# Mutations in a minibinder against a mycobacterial 8-oxo-dGTP diphosphatase

The target was an 8-oxo-dGTP diphosphatase from Mycobacteriales, an enzyme that hydrolyses an oxidized nucleotide.

Target sequence, possibly a single domain: MVAAAIIVDGRLLLAQRTRPPELAGLWELPGGKAEAGESAEDALRRELREELGVEVSGGDRIGDDVPLPDGRVLRAYRVELVSGTPAALDHAELRWVDGRELGEIDLVGNDRGWVPDLRLHLNGRA

Starting binder sequence: SLSKKELLKYYEYYQKRYEKLKELSSKDEEGKKALKELRRFMSNFSYGYDYYKDEIEEYKKENQ

Predicted structure:
């Protein structure tokens, strides 16, 4: 599982879930499943094209691996927006947040461990 | 770690709990608090819903 941190002008792009009903309205880093033989970069490029309508490239890991209950691992990467304007093609809403707003928004539990690391990137210190 | 079958079972269990608490949340503040706590707990499994979406729906049909 891979997740993308897109940071522009000190703001992070978050996406609001639509499904299932019990998780609808919660916010997350956009991303998805890496397919067999697919690199993390290729998976994020494919997923973000599908979810946001943008081209991305790179990037470096952010934060620690998140071990998941089934033994899989969730990883976050800082990616660069190469082209396009993000659109909510698979989510209810997109939002650009600063470090304060990141601490207040209803973020899914899987992503919460990355908040300190994401704030460092938002402040230009990572 | 949880097996796929265990994850499917837990997801169905918590979805049923969500529906029950959702009704209570319309009635008082304690119900609203309980629902918020359940949703936050379930959001630690959000990737499981995304990864196993079709299998979860099939499991629910088989266990109606």
């Amino acid at each position: 599982m891979v997740a993308a941190a897109i940071i522009v002008d000190g703001r992070l792009l978050l996406a609001q879930r639509t499904r299932p009903p019990e998780l609808a309205g919660l916010w997350e880093l956009p991303g998805g499943k890496a397919e067999a033989g697919e690199s993390a970069e290729d998976a994020l490029r494919r997923e973000l094209r599908e979810e946001l309508g943008v081209e991305v490239s790179g990037g470096d890991r952010i934060g620690d691996d998140v071990p998941l209950p089934d033994g899989r691992v969730l990883r976050a990467y800082r990616v660069e927006l190469v082209s396009g304007t993000p659109a909510a093609l698979d989510h209810a809403e997109l939002r650009w947040v600063d470090g304060r707003e990141l601490g207040e928004i209803d973020l899914v539990g899987n992503d919460r461990g990355w908040v300190p690391d994401l704030r460092l990137h938002l402040n230009g210190r990572a | 770690s949880l097996s796929k079958k265990e994850l499917l079972k837990y997801y169905e269990y918590y979805q049923k709990r969500y529906e029950k608490l959702k009704e209570l949340s319309s009635k008082d503040e304690e119900g609203k608090k309980a629902l918020k706590e359940l949703r936050r707990f379930m959001s630690n499994f959000s990737y499981g819903y995304d990864y196993y979406k079709d299998e979860i729906e099939e499991y629910k049909k088989e266990n109606q």

The site on the target comprised loop residues R19 to A24, P69, D70 and D106 to V108, helical residues including N110, and strand residues including M1, R17, E28, L68, R72 and L74. The 64-residue binder had two helices, and the second made most of the contacts.

All structures and effects on binding were computed by a predictive model, and none was measured. Each round mutated the current lead, the best binder up to that point. Residues below belong to the binder unless assigned to the target.

## Round 1: Y18W

Y18, in helix 1, rested against target P21 and E22. For the Y18W variant, binding was predicted to be worse, and the mutation was dropped. The variant could not be placed reliably on the target, so its contacts offered no explanation. The larger indole ring may have fitted poorly against this loop.

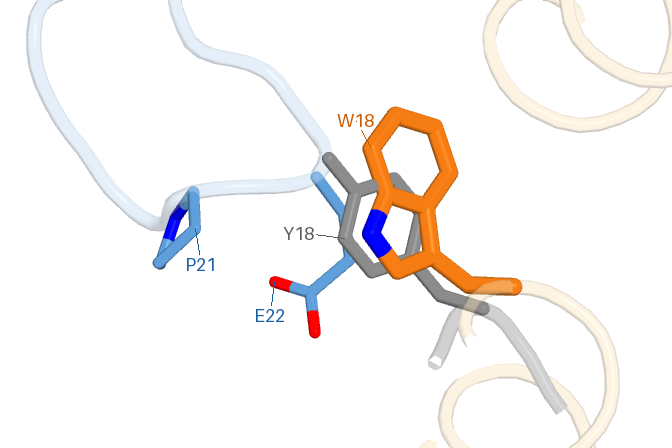
Y18W is shown with the old side chain in gray, the new one in orange, and target P21 and E22 in blue. Here and below, any dashes link polar atoms that lie close in one sampled model; a bond that most other predictions lack is treated as absent in the text.

## Round 2: S46Q

S46, in helix 2, formed a hydrogen bond with target N110. S46Q seemed to diminish predicted affinity, and the starting design remained the current lead. The modelled binding arrangement was too uncertain to show why the longer side chain fared worse in this background.

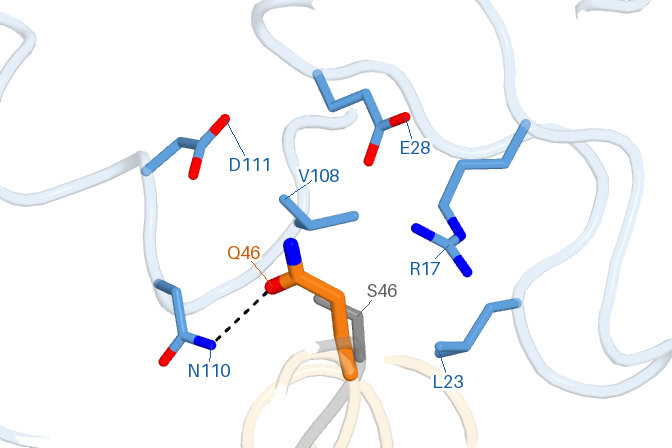
S46Q is shown among target R17, L23, E28, V108, N110 and D111.

## Round 3: G48M and Y51D

Both mutations lay in helix 2, where G48 had no stable target contact and Y51 lay against target M1, K33 and R72, hydrogen bonding to the last. With G48M and Y51D, modelled binding rose, and the variant became the current lead.

D51 formed a salt bridge with target R72, whereas M48 found no consistent partner. Elsewhere, L7 gained contact with target D70. Pairing a carboxylate with arginine plausibly helped, and replacing glycine may have steadied the helix, but the two effects were not separated.

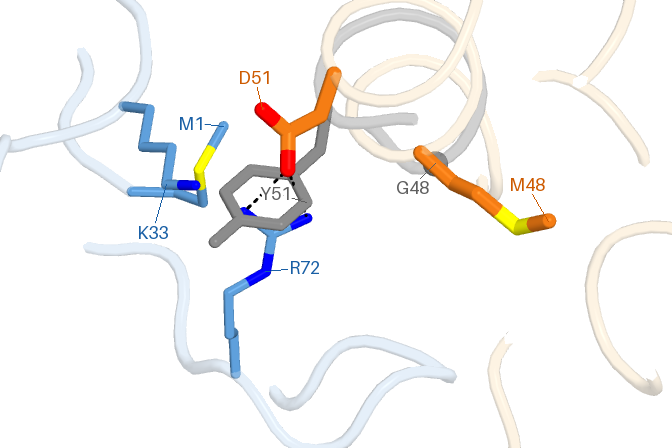
Y51D and G48M are shown with target M1, K33 and R72.

## Round 4: S1L and Y47F

S1, at the N terminus, grazed target P69, D70 and G71, while Y47 in helix 2 sat against target M1, L68, L74 and N110. For the S1L and Y47F variant, the interface was predicted to be weaker, and neither mutation was kept.

L1 stayed as peripheral as the serine. F47 touched target L68 and P69 but no longer M1, L74 or N110. The tyrosine hydroxyl may have helped position the ring, although S1L could also have contributed to the loss.

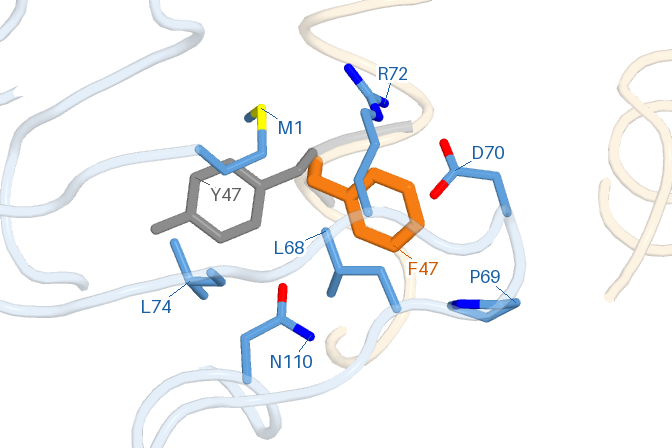
Y47F is shown with target M1, L68, P69, L74 and N110.

## Round 5: K20R, R40Q and Y47G

K20 in helix 1 had no lasting target contact, R40 in helix 2 lay against the like-charged target R112, and Y47 covered the patch around target L68. Together, K20R, R40Q and Y47G seemed to diminish computed affinity and were discarded.

R20 remained off the interface, Q40 hydrogen bonded to target R112, and G47 offered only a backbone hydrogen bond to target N110. Losing the aromatic ring and placing glycine in a helix probably outweighed any relief of charge repulsion.

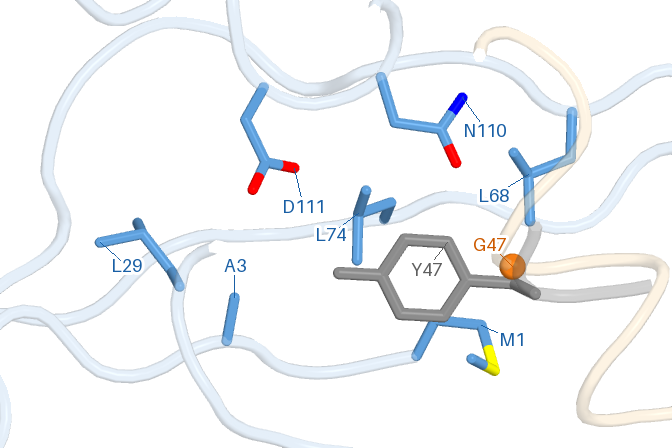
Y47G is shown with target M1, L68, L74 and N110.

## Round 6: Y52E

Y52, in helix 2, made only glancing contact with target D70. When Y52E was tried, predicted binding dropped, so tyrosine stayed. E52 had no stable target contact. An added negative charge near target D70 may have been unfavorable, or the ring may have supported the binder's own fold.

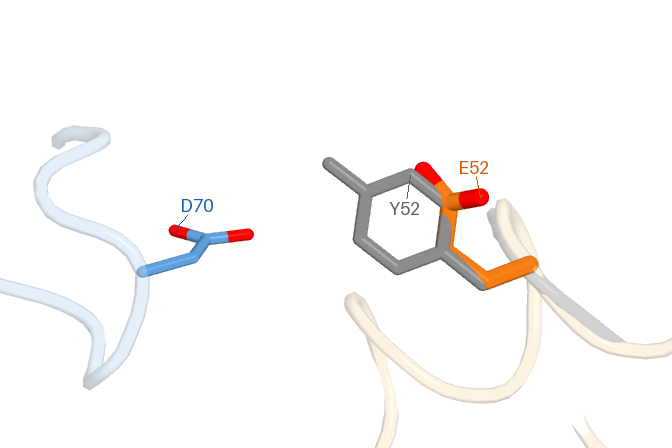
Y52E is shown beside target D70.

## Round 7: D50Q

D50, in helix 2, formed a salt bridge with target R17. The D50Q variant was predicted to bind worse and was set aside. Q50 only brushed target R17, and Y18 lost contact with target P21. A neutral amide cannot replace an ion pair, which suggested that the charge mattered here.

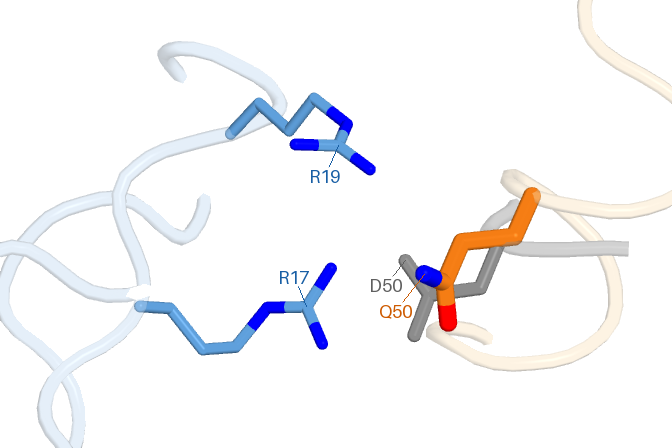
D50Q is shown with target R17 and R19.

## Round 8: Y49Q

Y49, in helix 2, lay against target R19 and P20. Y49Q appeared to reduce modelled affinity and was not retained. Q49 made marginal contact with target P20 and L23, and Y18 again lost target P21. A new salt bridge from D50 to target R19 did not compensate, probably because glutamine lacks the flat ring that packs well against proline.

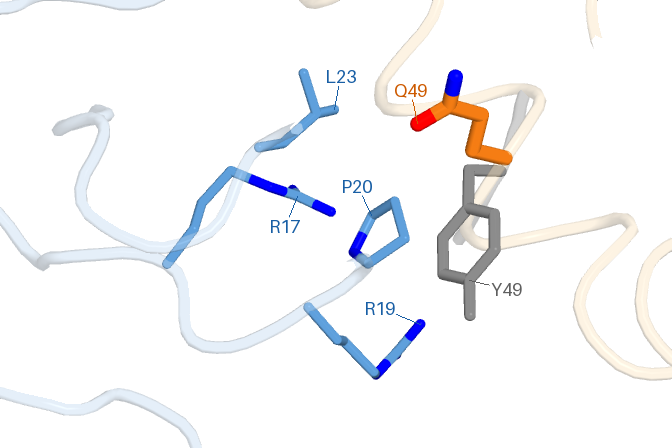
Y49Q is shown with target R17, R19, P20 and L23.

## Round 9: K53E

K53, in helix 2, held its positive charge close to target R19. With K53E, predicted binding rose, and the variant became the current lead. E53 lay against target R19 and formed a salt bridge with it, while L7 lost contact with target P69. The likely cause of the gain was the conversion of a repulsion into an attraction.

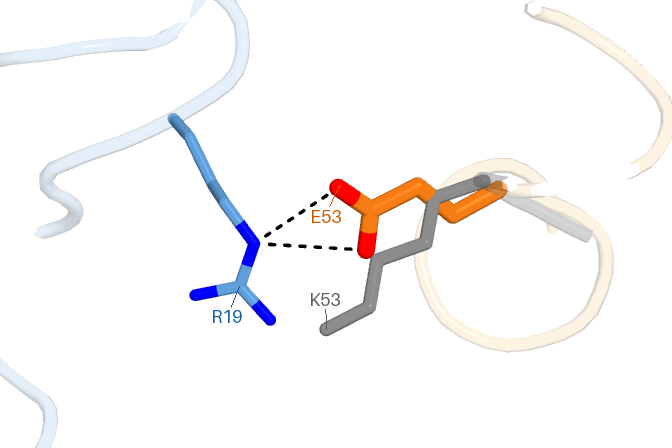
K53E is shown beside target R19.

## Round 10: R40Y and E53D

R40 still lay against target R112, and E53 was paired with target R19. For the R40Y and E53D variant, computed binding was worse, and the current lead stood.

Y40 rested on target G109 and R112. D53 kept the salt bridge but lost the packing against target R19. Either the shorter acid or the bulky ring could have been responsible.

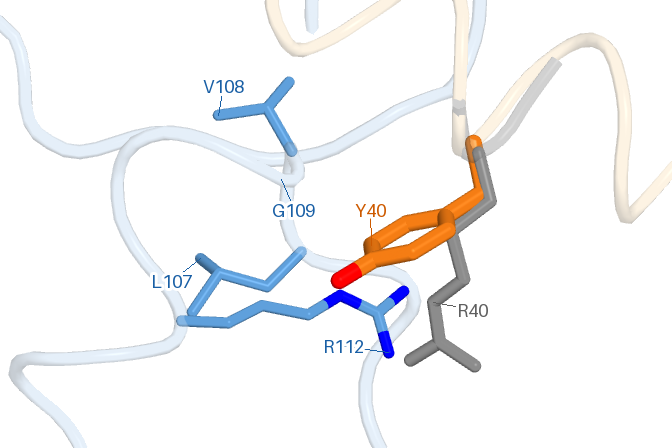
R40Y is shown with target L107, V108, G109 and R112.

## Round 11: I56A

I56, in helix 2, had no persistent contact with the target. I56A seemed to diminish predicted affinity and was rejected. A56 also lay off the interface, so the contacts did not explain the result. The larger side chain may have helped hold the binder's helices together.

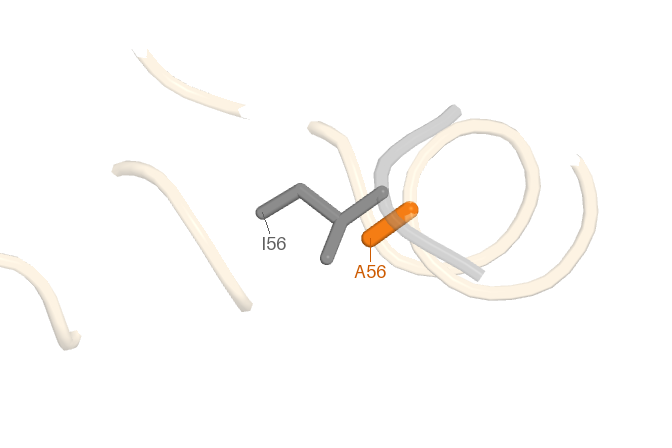
I56A is shown, with no target residue near enough to draw.

## Round 12: Y11W, R40Q and S46Q

Y11 in helix 1 hydrogen bonded to target E22, R40 lay beside target R112, and S46 hydrogen bonded to target N110. When Y11W, R40Q and S46Q were combined, modelled binding rose, and all three entered the current lead.

W11 lay against target P20 and L23, and Q40 hydrogen bonded to the backbone of target L107. Q46 kept the bond to target N110, added one to target E28 and touched target V108. Elsewhere, K36 gained a salt bridge with target D106, while N44 and Y47 lost contacts with target N110.

Added nonpolar contact, less repulsion and new hydrogen bonds could each have helped. S46Q had fared worse alone, as had R40Q in another combination, so the gain could be assigned only to the set.

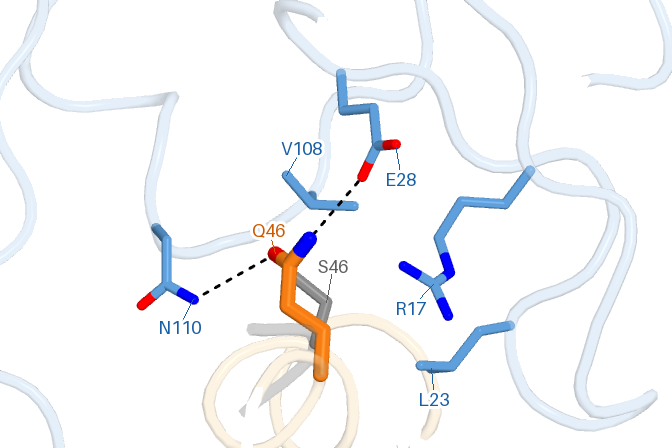
S46Q is shown with target R17, L23, E28, V108 and N110.

## Round 13: Y10L

Y10, in helix 1, made no stable target contact. The Y10L variant was predicted to bind better and became the current lead. L10 did not engage the target either, although E19 no longer lay close to the like-charged target E22. The contacts gave no clear explanation, but leucine may have favored the helix or improved internal packing.

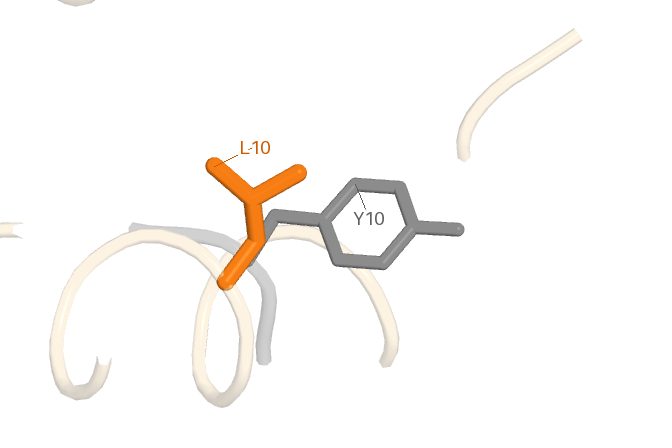
Y10L is shown, with no target residue within drawing range.

## Round 14: L2M

L2, in the N-terminal loop, touched target P69 and shared a backbone hydrogen bond with it. With L2M, predicted binding held steady, and leucine was retained. M2 made the same contacts, as expected for a similar nonpolar residue whose hydrogen bond used the main chain.

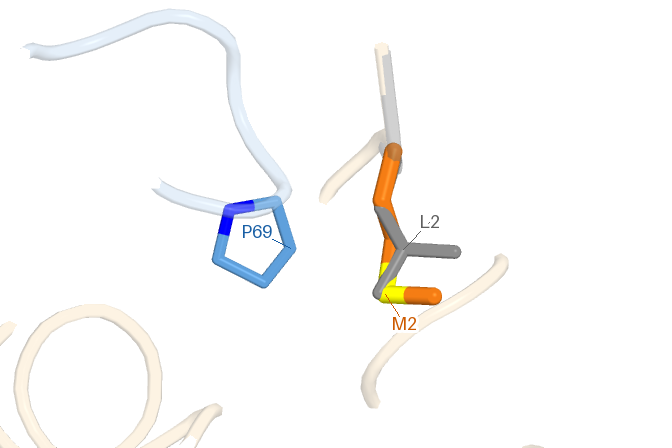
L2M is shown beside target P69.

## Round 15: D51E

D51 formed a salt bridge with target R72 while lying near the acidic target D70. D51E seemed to leave computed affinity intact and was not adopted. E51 bridged both target K33 and R72 but remained near target D70, and K60 lost a salt bridge with target E22. Either acid apparently suited this position.

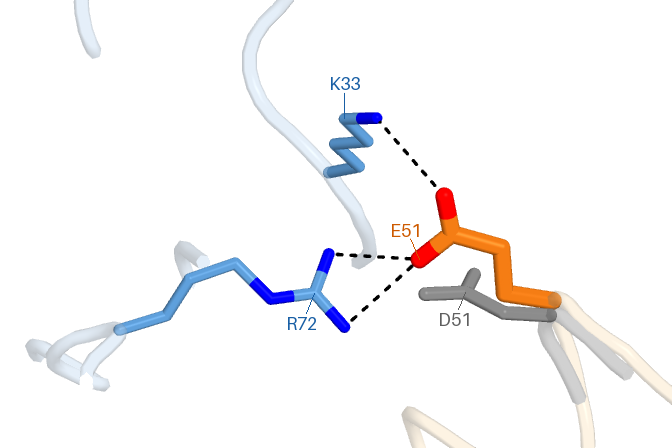
D51E is shown with target K33 and R72.

## Round 16: L2M and E57K

L2 contacted target P69, whereas E57 in helix 2 had no regular target partner. The L2M and E57K variant was predicted to bind about as well as the current lead, which was kept.

M2 preserved the contacts with target P69, and K57 stayed off the interface. Target E22 gained a hydrogen bond from Q15 and lost its salt bridge with K60. The charge at position 57 probably mattered little.

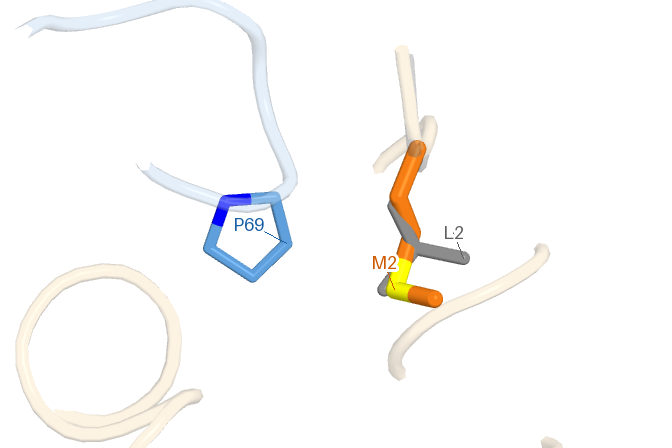
L2M is shown with target P69.

## Round 17: K5E, Y13K and I56A

K5 and Y13 in helix 1 and I56 in helix 2 all lacked stable target contacts. With K5E, Y13K and I56A, predicted binding dropped sharply, and the variant was discarded.

None of the new residues engaged the target, but Y18 lost a hydrogen bond to the backbone of target P21, and K60 lost its bridge to target E22. Removing two large side chains may have disturbed the fold. I56A had been unfavorable alone, and the larger loss here suggested a further cost from K5E, Y13K or both.

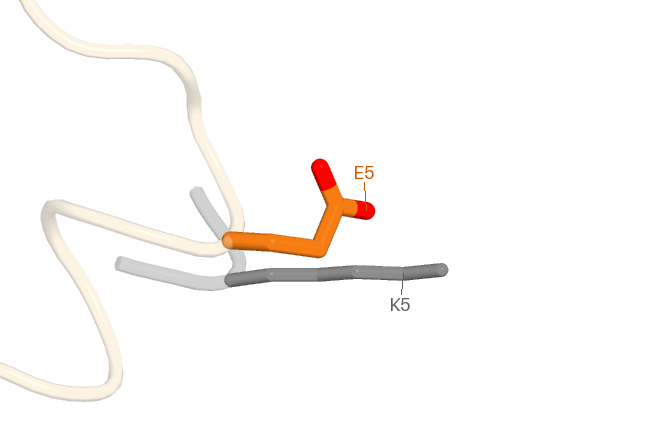
K5E is shown, with no target residue close enough to appear.

## Round 18: L24K

L24, in helix 1, had no sustained target contact. L24K seemed to leave predicted affinity intact and was not carried forward. K24 also lay off the interface, at a position that apparently tolerated a charge.

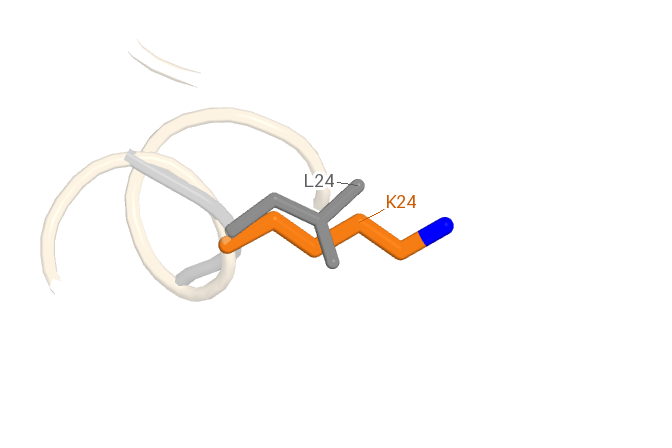
L24K is shown, with no target residue near enough to include.

## The resulting design

The best design was the one from round 13, carrying Y10L, Y11W, R40Q, S46Q, G48M, Y51D and K53E. It was predicted to bind far better than the starting design, and its interface was modelled with confidence.

Final sequence: SLSKKELLKLWEYYQKRYEKLKELSSKDEEGKKALKELRQFMSNFQYMYDDYEDEIEEYKKENQ

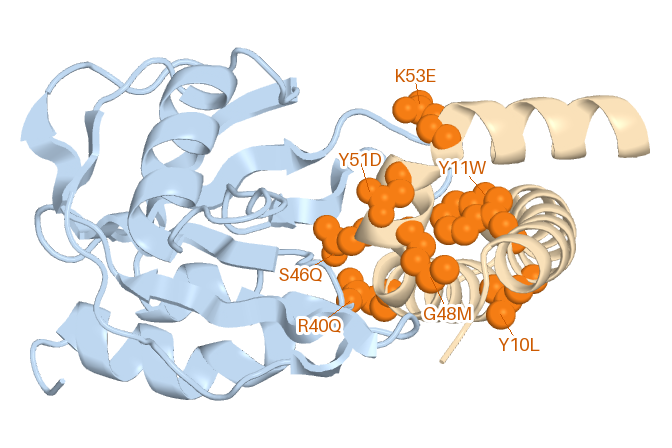
The final complex is shown with the target in pale blue, the binder in pale orange and the side chains that differ from the start as orange spheres.

## What the predictions favored

The predictions favored acidic side chains on helix 2 facing the target's arginines: D50 for target R17, aspartate or glutamate at position 51 for target R72, and E53 for target R19. They also favored aromatic rings on nonpolar patches, with Y47 on target M1, L68 and L74, and Y49 on target P20. Tyrosine was preferred to tryptophan at position 18, beside target P21 and E22.

W11, Q40 and Q46 were favored as a set, placing a large ring on target P20 and L23 and neutral hydrogen-bonding groups at target L107, E28 and N110. R39 and S43 bonded to the target's backbone but were never varied, and position 2 accepted leucine or methionine against target P69.

The predictions argued against a positive charge facing target R19, a neutral amide at position 50, glutamate at position 52, and replacing Y49 or, less certainly, Y47. Positions off the interface also counted: leucine was favored at position 10, and large side chains such as I56, and possibly Y13, were best preserved.